# Reading a minibinder interface, mutation by mutation

The target is a GbsR/MarR family transcriptional regulator from Actinomycetes, possibly just one domain of it.

Target sequence: MPNARGASGASLPSDFPDSIAELFEAHGWPRLVGRVLAELMLAEPPFLSTVQLCDRLGTSKGHLSSAITVLKAMGMIERYGVAGSRRHHYRLTPDAFVRAMHAAARPSRTLAELADQALGDVPAGSRTHDELTRMRDFYRFLAQRFPELVAEFEAQSR

Starting binder: MSEEKKEKLQKLYEKFEKSKEDFFNEVKEKFGLSDEEVEKLKKEMAGLFLIMFLGQAYAIIKS

The predicted pose of the binder on its target:
Amino acid sequence: MPNARGASGASLPSDFPDSIAELFEAHGWPRLVGRVLAELMLAEPPFLSTVQLCDRLGTSKGHLSSAITVLKAMGMIERYGVAGSRRHHYRLTPDAFVRAMHAAARPSRTLAELADQALGDVPAGSRTHDELTRMRDFYRFLAQRFPELVAEFEAQSR
Amino acid sequence: MSEEKKEKLQKLYEKFEKSKEDFFNEVKEKFGLSDEEVEKLKKEMAGLFLIMFLGQAYAIIKS
């Protein structure tokens, strides 16, 4: 009964910020980071002050500051100046998700290339050679398949 | 948020979970991974999947 008469399904909770918090927690990420992102995704106008975020999230300025620091370091949010206001405001960095997705493929390609390079210095038939070959092949596969998955997911979501 | 957008987000989440499960099943089969190795890979790739979901969720919200 996950779609009980228009209620959220069993896999996604009822309100969006809480849903994202649970999704983040299920993936080993802090709930508050997910909630801050969700509030900024919903915001109209598309920015929120520190006071607005604390009020909406029911959190302290200290906890919020920690989440903001993480999100800024990831390049997901940025300070935003609002004419006529002395308050600090934040918004999602323009194209944050697109840019993050493009950057996400690089580590696998880099690891595959490093493993391939290291194979030149290791005797064929050795255990180390076998391990580096598996590492190279594994990361080459990830580097190819994950962008294909993203494209498939985006196409299905249109 | 409108009820139409909420419905789209729920369908997106269902597709997200299926896409993720299918991907890890494929990787597990192709490389002969143990269940423990798959769980470690899920943790290592968690941020990638979150970004994938949130990018499309944002497109729905702003549509």

The 63-residue binder lays two helices against a largely hydrophobic surface. Its first helix runs past the target's Phe153, Leu149 and Phe141, while its second meets Phe146, Phe97, Phe24 and Met41. All structures and binding outcomes here are a model's predictions, not measurements.

Each mutant changes the binder and is compared with the reference, the best design so far.

## 1. M52I

Binder Met52 packs against the target's Leu149, Val150 and Phe153. Does M52I leave binding unchanged?

Prediction: no, binding goes down. Isoleucine reaches target Met101 and Phe146 but loses Leu149, and some neighboring contacts lapse. A rigid, branched side chain may fit here less well than flexible methionine.

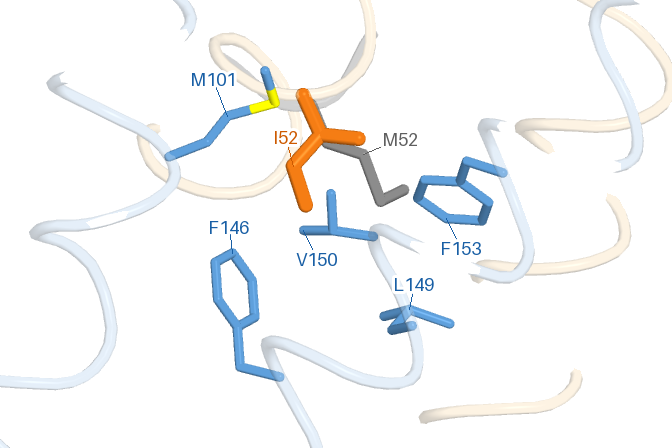
M52I, with the old side chain gray, the new one orange and target residues, including Leu149, Val150 and Phe153, blue. These views use one predicted model apiece and draw its polar contacts as dashes; the text counts only contacts that most of the models share.

## 2. L54P

Binder Leu54 sits among the target's Ile20, Phe24, Met41 and Phe97. Is L54P likely to gain or lose affinity?

Prediction: likely to lose it. Proline picks up target Leu23 but gives up Ile20 and Phe24. It probably underfills the pocket and, lacking a backbone NH, strains the helix.

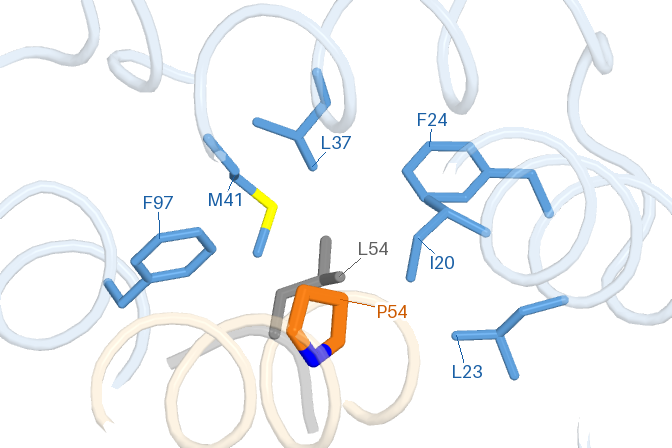
L54P among target Ile20, Phe24, Met41 and Phe97.

## 3. F31P

Binder Phe31 ends the first helix against target Asp137, Phe138 and Phe141. Verdict on F31P?

Prediction: neutral. Proline retains both phenylalanines, and binder Leu33 moves against target Phe138. That compensation, and a position at the helix end, may make proline tolerable.

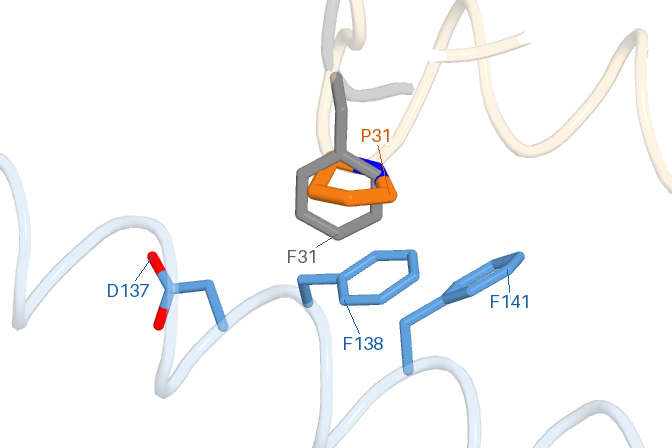
F31P beside target Asp137, Phe138 and Phe141.

## 4. L9M+F16M

Binder Leu9 touches target Phe16, while the binder's own Phe16 touches target His27 and Phe153. Does L9M+F16M leave binding unchanged?

Prediction: yes, essentially. The methionines keep target Phe16 and Phe153, though His27 slips away. Hydrophobic bulk seems sufficient at these positions.

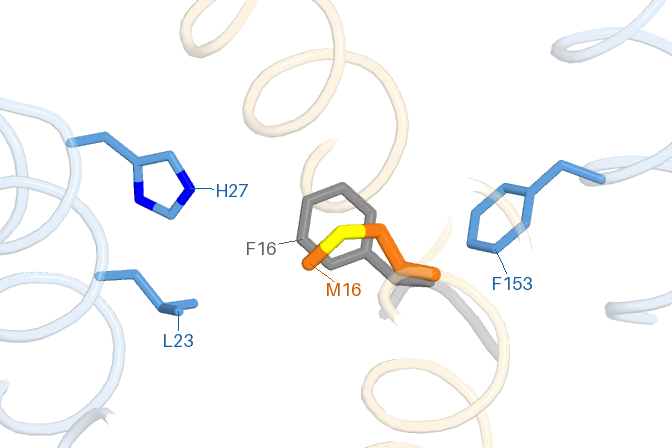
F16M near target Leu23, His27 and Phe153.

## 5. Q10M+K30R

Binder Gln10 grazes the target's N-terminal loop, and Lys30 lies on target Phe141. Should Q10M+K30R gain or lose affinity?

Prediction: neither; affinity probably holds. Met10 meets target Leu12, and Arg30 stays on Phe141. Packing against a presumably mobile loop may be worth little.

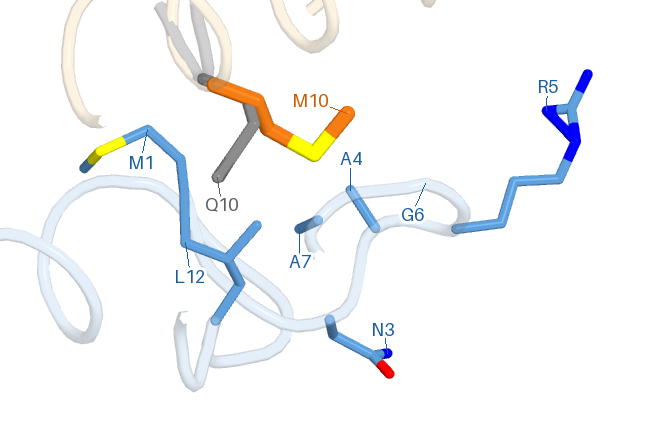
Q10M with target Leu12 and residues near the N-terminus.

## 6. S19L

Binder Ser19 only brushes target Leu149, Phe153 and Gln156. What is the verdict on S19L?

Prediction: beneficial, making this the new reference. Leucine packs against target Leu149, Glu152 and Phe153. It likely covers hydrophobic surface that small, polar serine left open, and it favors a helix too.

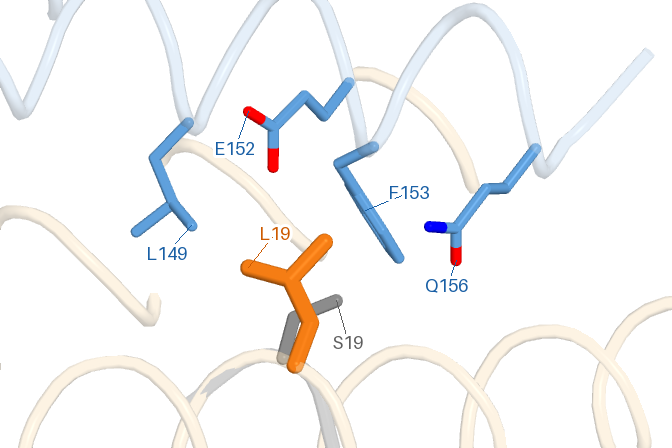
S19L facing target Leu149, Glu152, Phe153 and Gln156.

## 7. K62R

Binder Lys62 hydrogen-bonds to the backbone of target Met41. Does K62R leave binding unchanged?

Prediction: yes, so Lys62 stays. Arginine keeps that bond, adds one to target Ala43's backbone and pairs with Glu44, as lysine does in the starting model. At this edge, competition from water may cancel any gain.

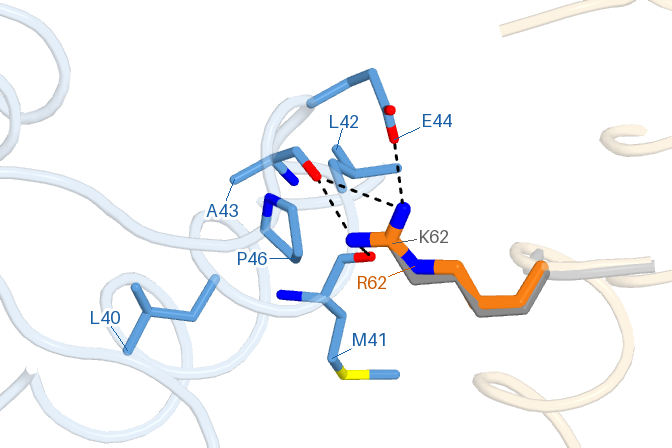
K62R beside target Met41, Ala43 and Glu44.

## 8. V27T

Binder Val27 rests on target Phe141. Would V27T gain or lose affinity?

Prediction: likely neither. Threonine keeps the contact, presumably because its shape is so close to valine's.

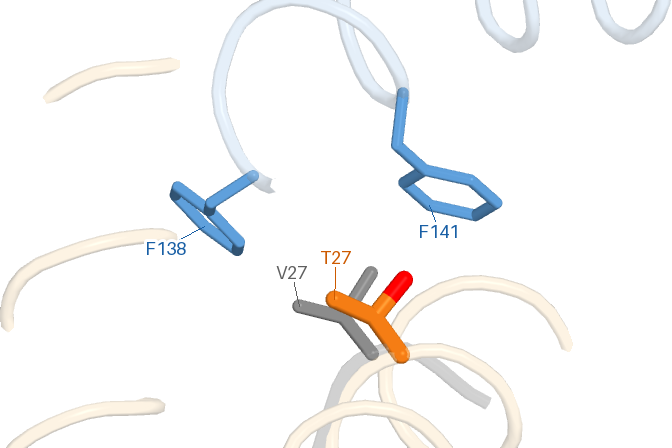
V27T near target Phe138 and Phe141.

## 9. V27Y+F49Y

Besides Val27 on target Phe141, the binder has Phe49 against target Phe146 and Leu149. Verdict on V27Y+F49Y?

Prediction: detrimental. Tyr27 adds packing and a backbone hydrogen bond with target Phe138, but Tyr49 finds no lasting partner. A hydroxyl may be unwelcome in that oily patch, or Tyr27 may crowd its neighbors; the pair cannot tell us which.

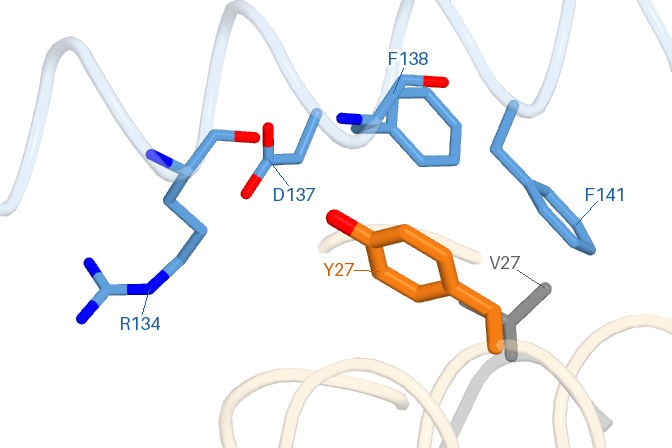
V27Y near target Asp137, Phe138 and Phe141.

## 10. K20P+A46L

Binder Lys20 hydrogen-bonds to target His27, and binder Ala46 packs against the same histidine. Does K20P+A46L leave binding unchanged?

Prediction: no, binding drops. Leu46 still touches His27, but Pro20 loses the bond, and other contacts along the first helix shift. A mid-helix proline is a plausible cause, though leucine's bulk could contribute.

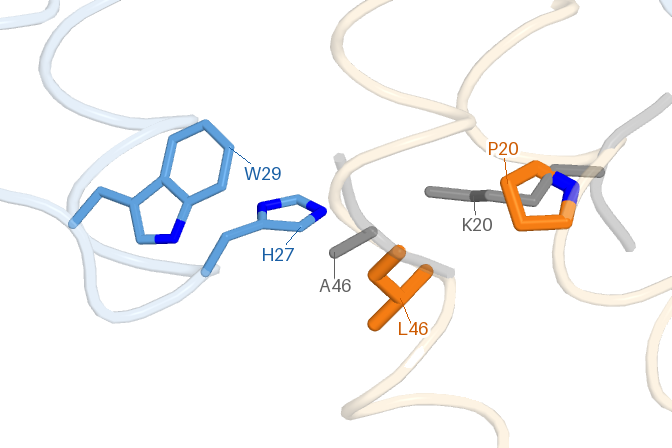
A46L and K20P near target His27 and Trp29.

## 11. K6Y

Binder Lys6 scarcely reaches target Ser14. Is K6Y likely to gain or lose affinity?

Prediction: affinity probably holds. Tyrosine packs on target Pro13 and Ser14 and hydrogen-bonds to Pro13's backbone. Again, extra contact with this loop seems to buy little.

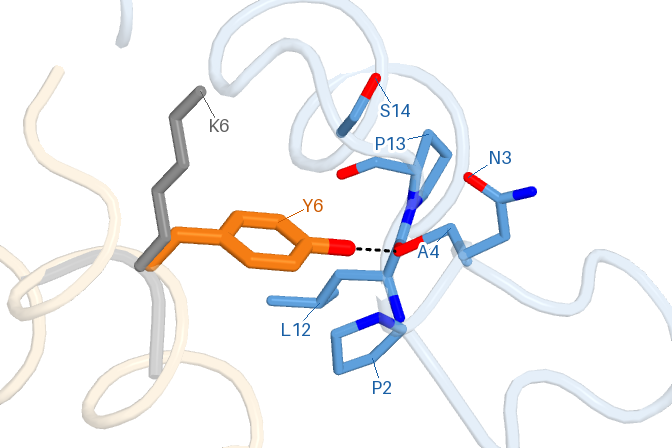
K6Y beside target Pro13 and Ser14.

## 12. K30F+L54I

Binder Lys30 leans on target Phe141, and Leu54 fills the pocket of target Ile20, Phe24, Met41 and Phe97. Verdict on K30F+L54I?

Prediction: detrimental. Both replacements keep those partners, and Ile54 adds target Leu37, so the contacts do not explain the loss. The pocket may prefer leucine's shape, but Phe30 cannot be ruled out.

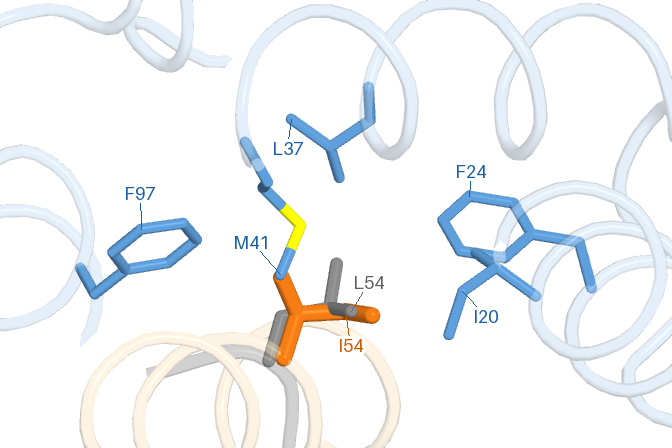
L54I among target Ile20, Phe24, Leu37, Met41 and Phe97.

## 13. K15N+L48R

Binder Lys15 packs on target Gln156 and hydrogen-bonds to its backbone, while Leu48 touches target Ala104 and Phe146. Does K15N+L48R leave binding unchanged?

Prediction: no, binding goes up, and both mutations join S19L in the reference. Asn15 makes only glancing contact. Arg48 preserves leucine's packing and hydrogen-bonds to target Ser108. A long stem with a polar tip plausibly suits that site, although neither mutation is tested alone.

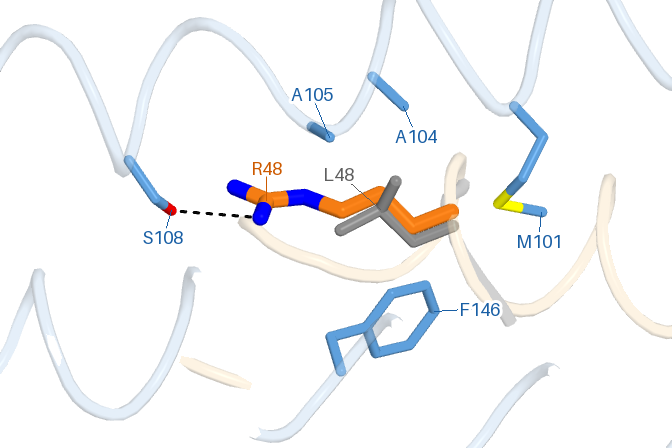
L48R with target Ala104, Ser108 and Phe146.

## 14. E17L+A57K

Binder Glu17 skims target Ala10 and Leu23, and Ala57 lies just within reach of target Phe16 and Met41. Should E17L+A57K gain or lose affinity?

Prediction: likely to lose a great deal. Leu17 has no stable contact. Lys57 presses on target Phe16, which loses binder Met1 and Leu9. A long, charged side chain may disrupt this hydrophobic corner, though Leu17 could share the blame.

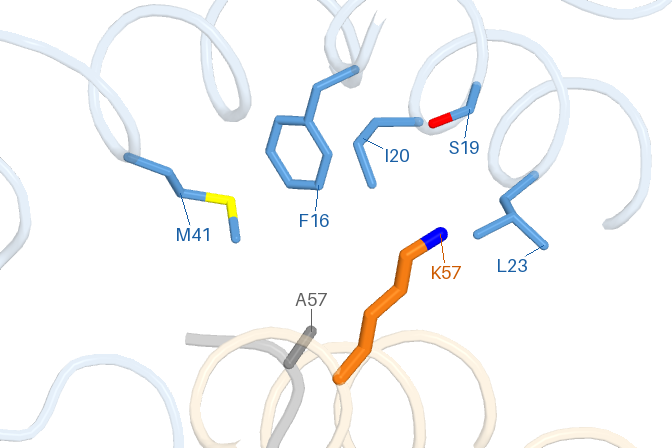
A57K near target Phe16, Ile20 and Met41.

## 15. E17D+K30E

Binder Glu17 sits loosely by target Ala10 and Leu23, and Lys30 lies on target Phe141. Verdict on E17D+K30E?

Prediction: neutral. Asp17 makes no regular contact, and Glu30 still packs on Phe141. Tolerance of a charge reversal suggests that position 30 contributes mainly through its carbon stem.

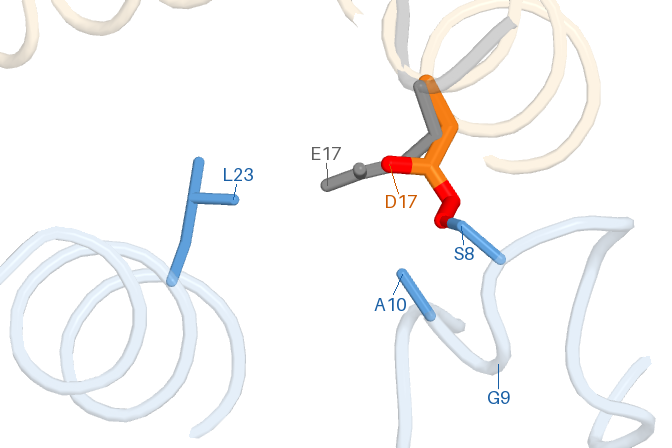
E17D near target Ala10 and Leu23.

## 16. E17Q

Binder Glu17, with its faint contacts to target Ala10 and Leu23, now changes alone. Does E17Q leave binding unchanged?

Prediction: yes, about the same. Glutamine does not engage the target. Position 17 seems undemanding, which strengthens the suspicion of A57K in mutant 14 without proving it.

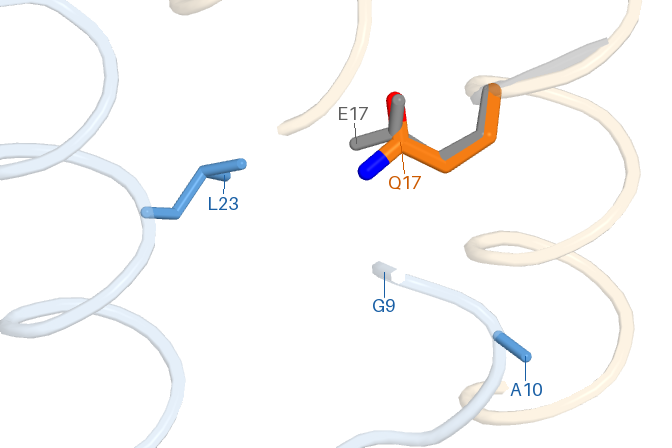
E17Q near target Gly9, Ala10 and Leu23.

## 17. E44K

Binder Glu44 hardly meets target Tyr139. Would E44K gain or lose affinity?

Prediction: likely neither. Lysine finds no consistent partner, so this position probably faces mostly water.

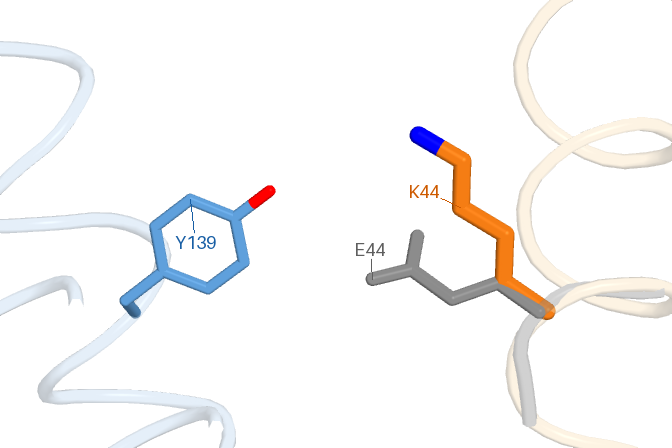
E44K near target Tyr139.

## 18. K20Q

Binder Lys20 hydrogen-bonds to target His27. Verdict on K20Q?

Prediction: neutral. Glutamine keeps the bond, suggesting that a polar partner is enough and the charge is dispensable.

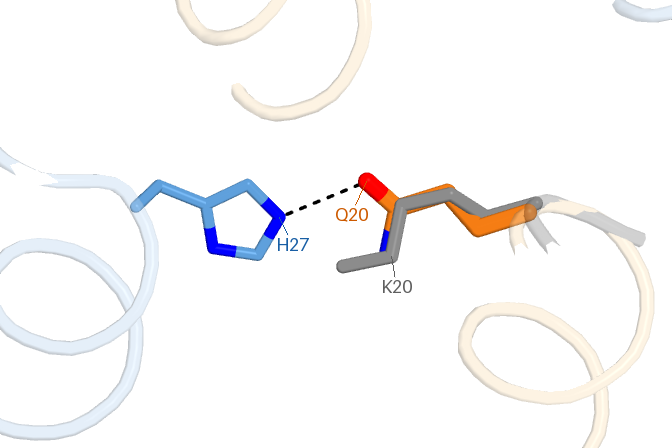
K20Q beside target His27.

## What this target wants

The best design is mutant 13, carrying K15N+S19L+L48R. It is predicted to bind far better than the start, with a confidently modelled interface.

Final binder: MSEEKKEKLQKLYENFEKLKEDFFNEVKEKFGLSDEEVEKLKKEMAGRFLIMFLGQAYAIIKS

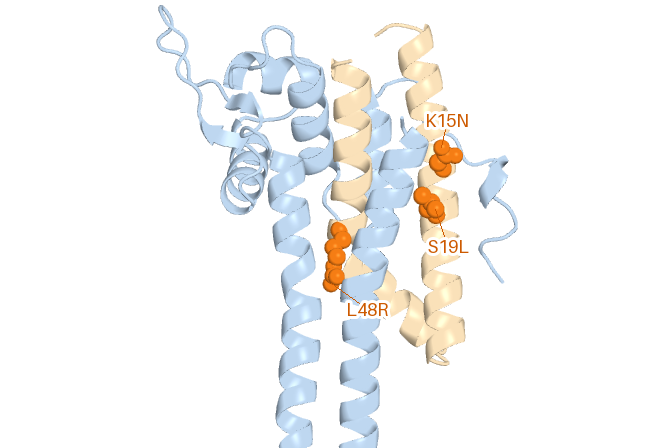
The final complex, with the target pale blue, the binder pale orange and side chains that differ from the start as orange spheres.

The predictions favor a well-fitted hydrophobic core. On the binder's second helix, keep Leu54 in the pocket by target Phe24 and Phe97, flexible Met52 against target Phe153, and Phe49 against target Phe146 and Leu149. Binder Phe23, Leu50, Ile51, Tyr58 and Ile61 also carry the modelled interface, though none is varied here.

The clearest predicted gain is leucine at binder position 19, covering target Leu149 and Phe153. Arginine at 48, reaching target Ser108, is favored together with Asn15. Position 20 appears to suit a hydrogen-bond partner for target His27, while 17 and 44 accept different polar residues.

The predictions argue against mid-helix proline and against isoleucine at 52. More tentatively, since the evidence comes from pairs, avoid isoleucine at 54, a long charged residue at 57, and tyrosines at 27 and 49 together. Extra contacts with the target's flanking loops bring no clear predicted benefit.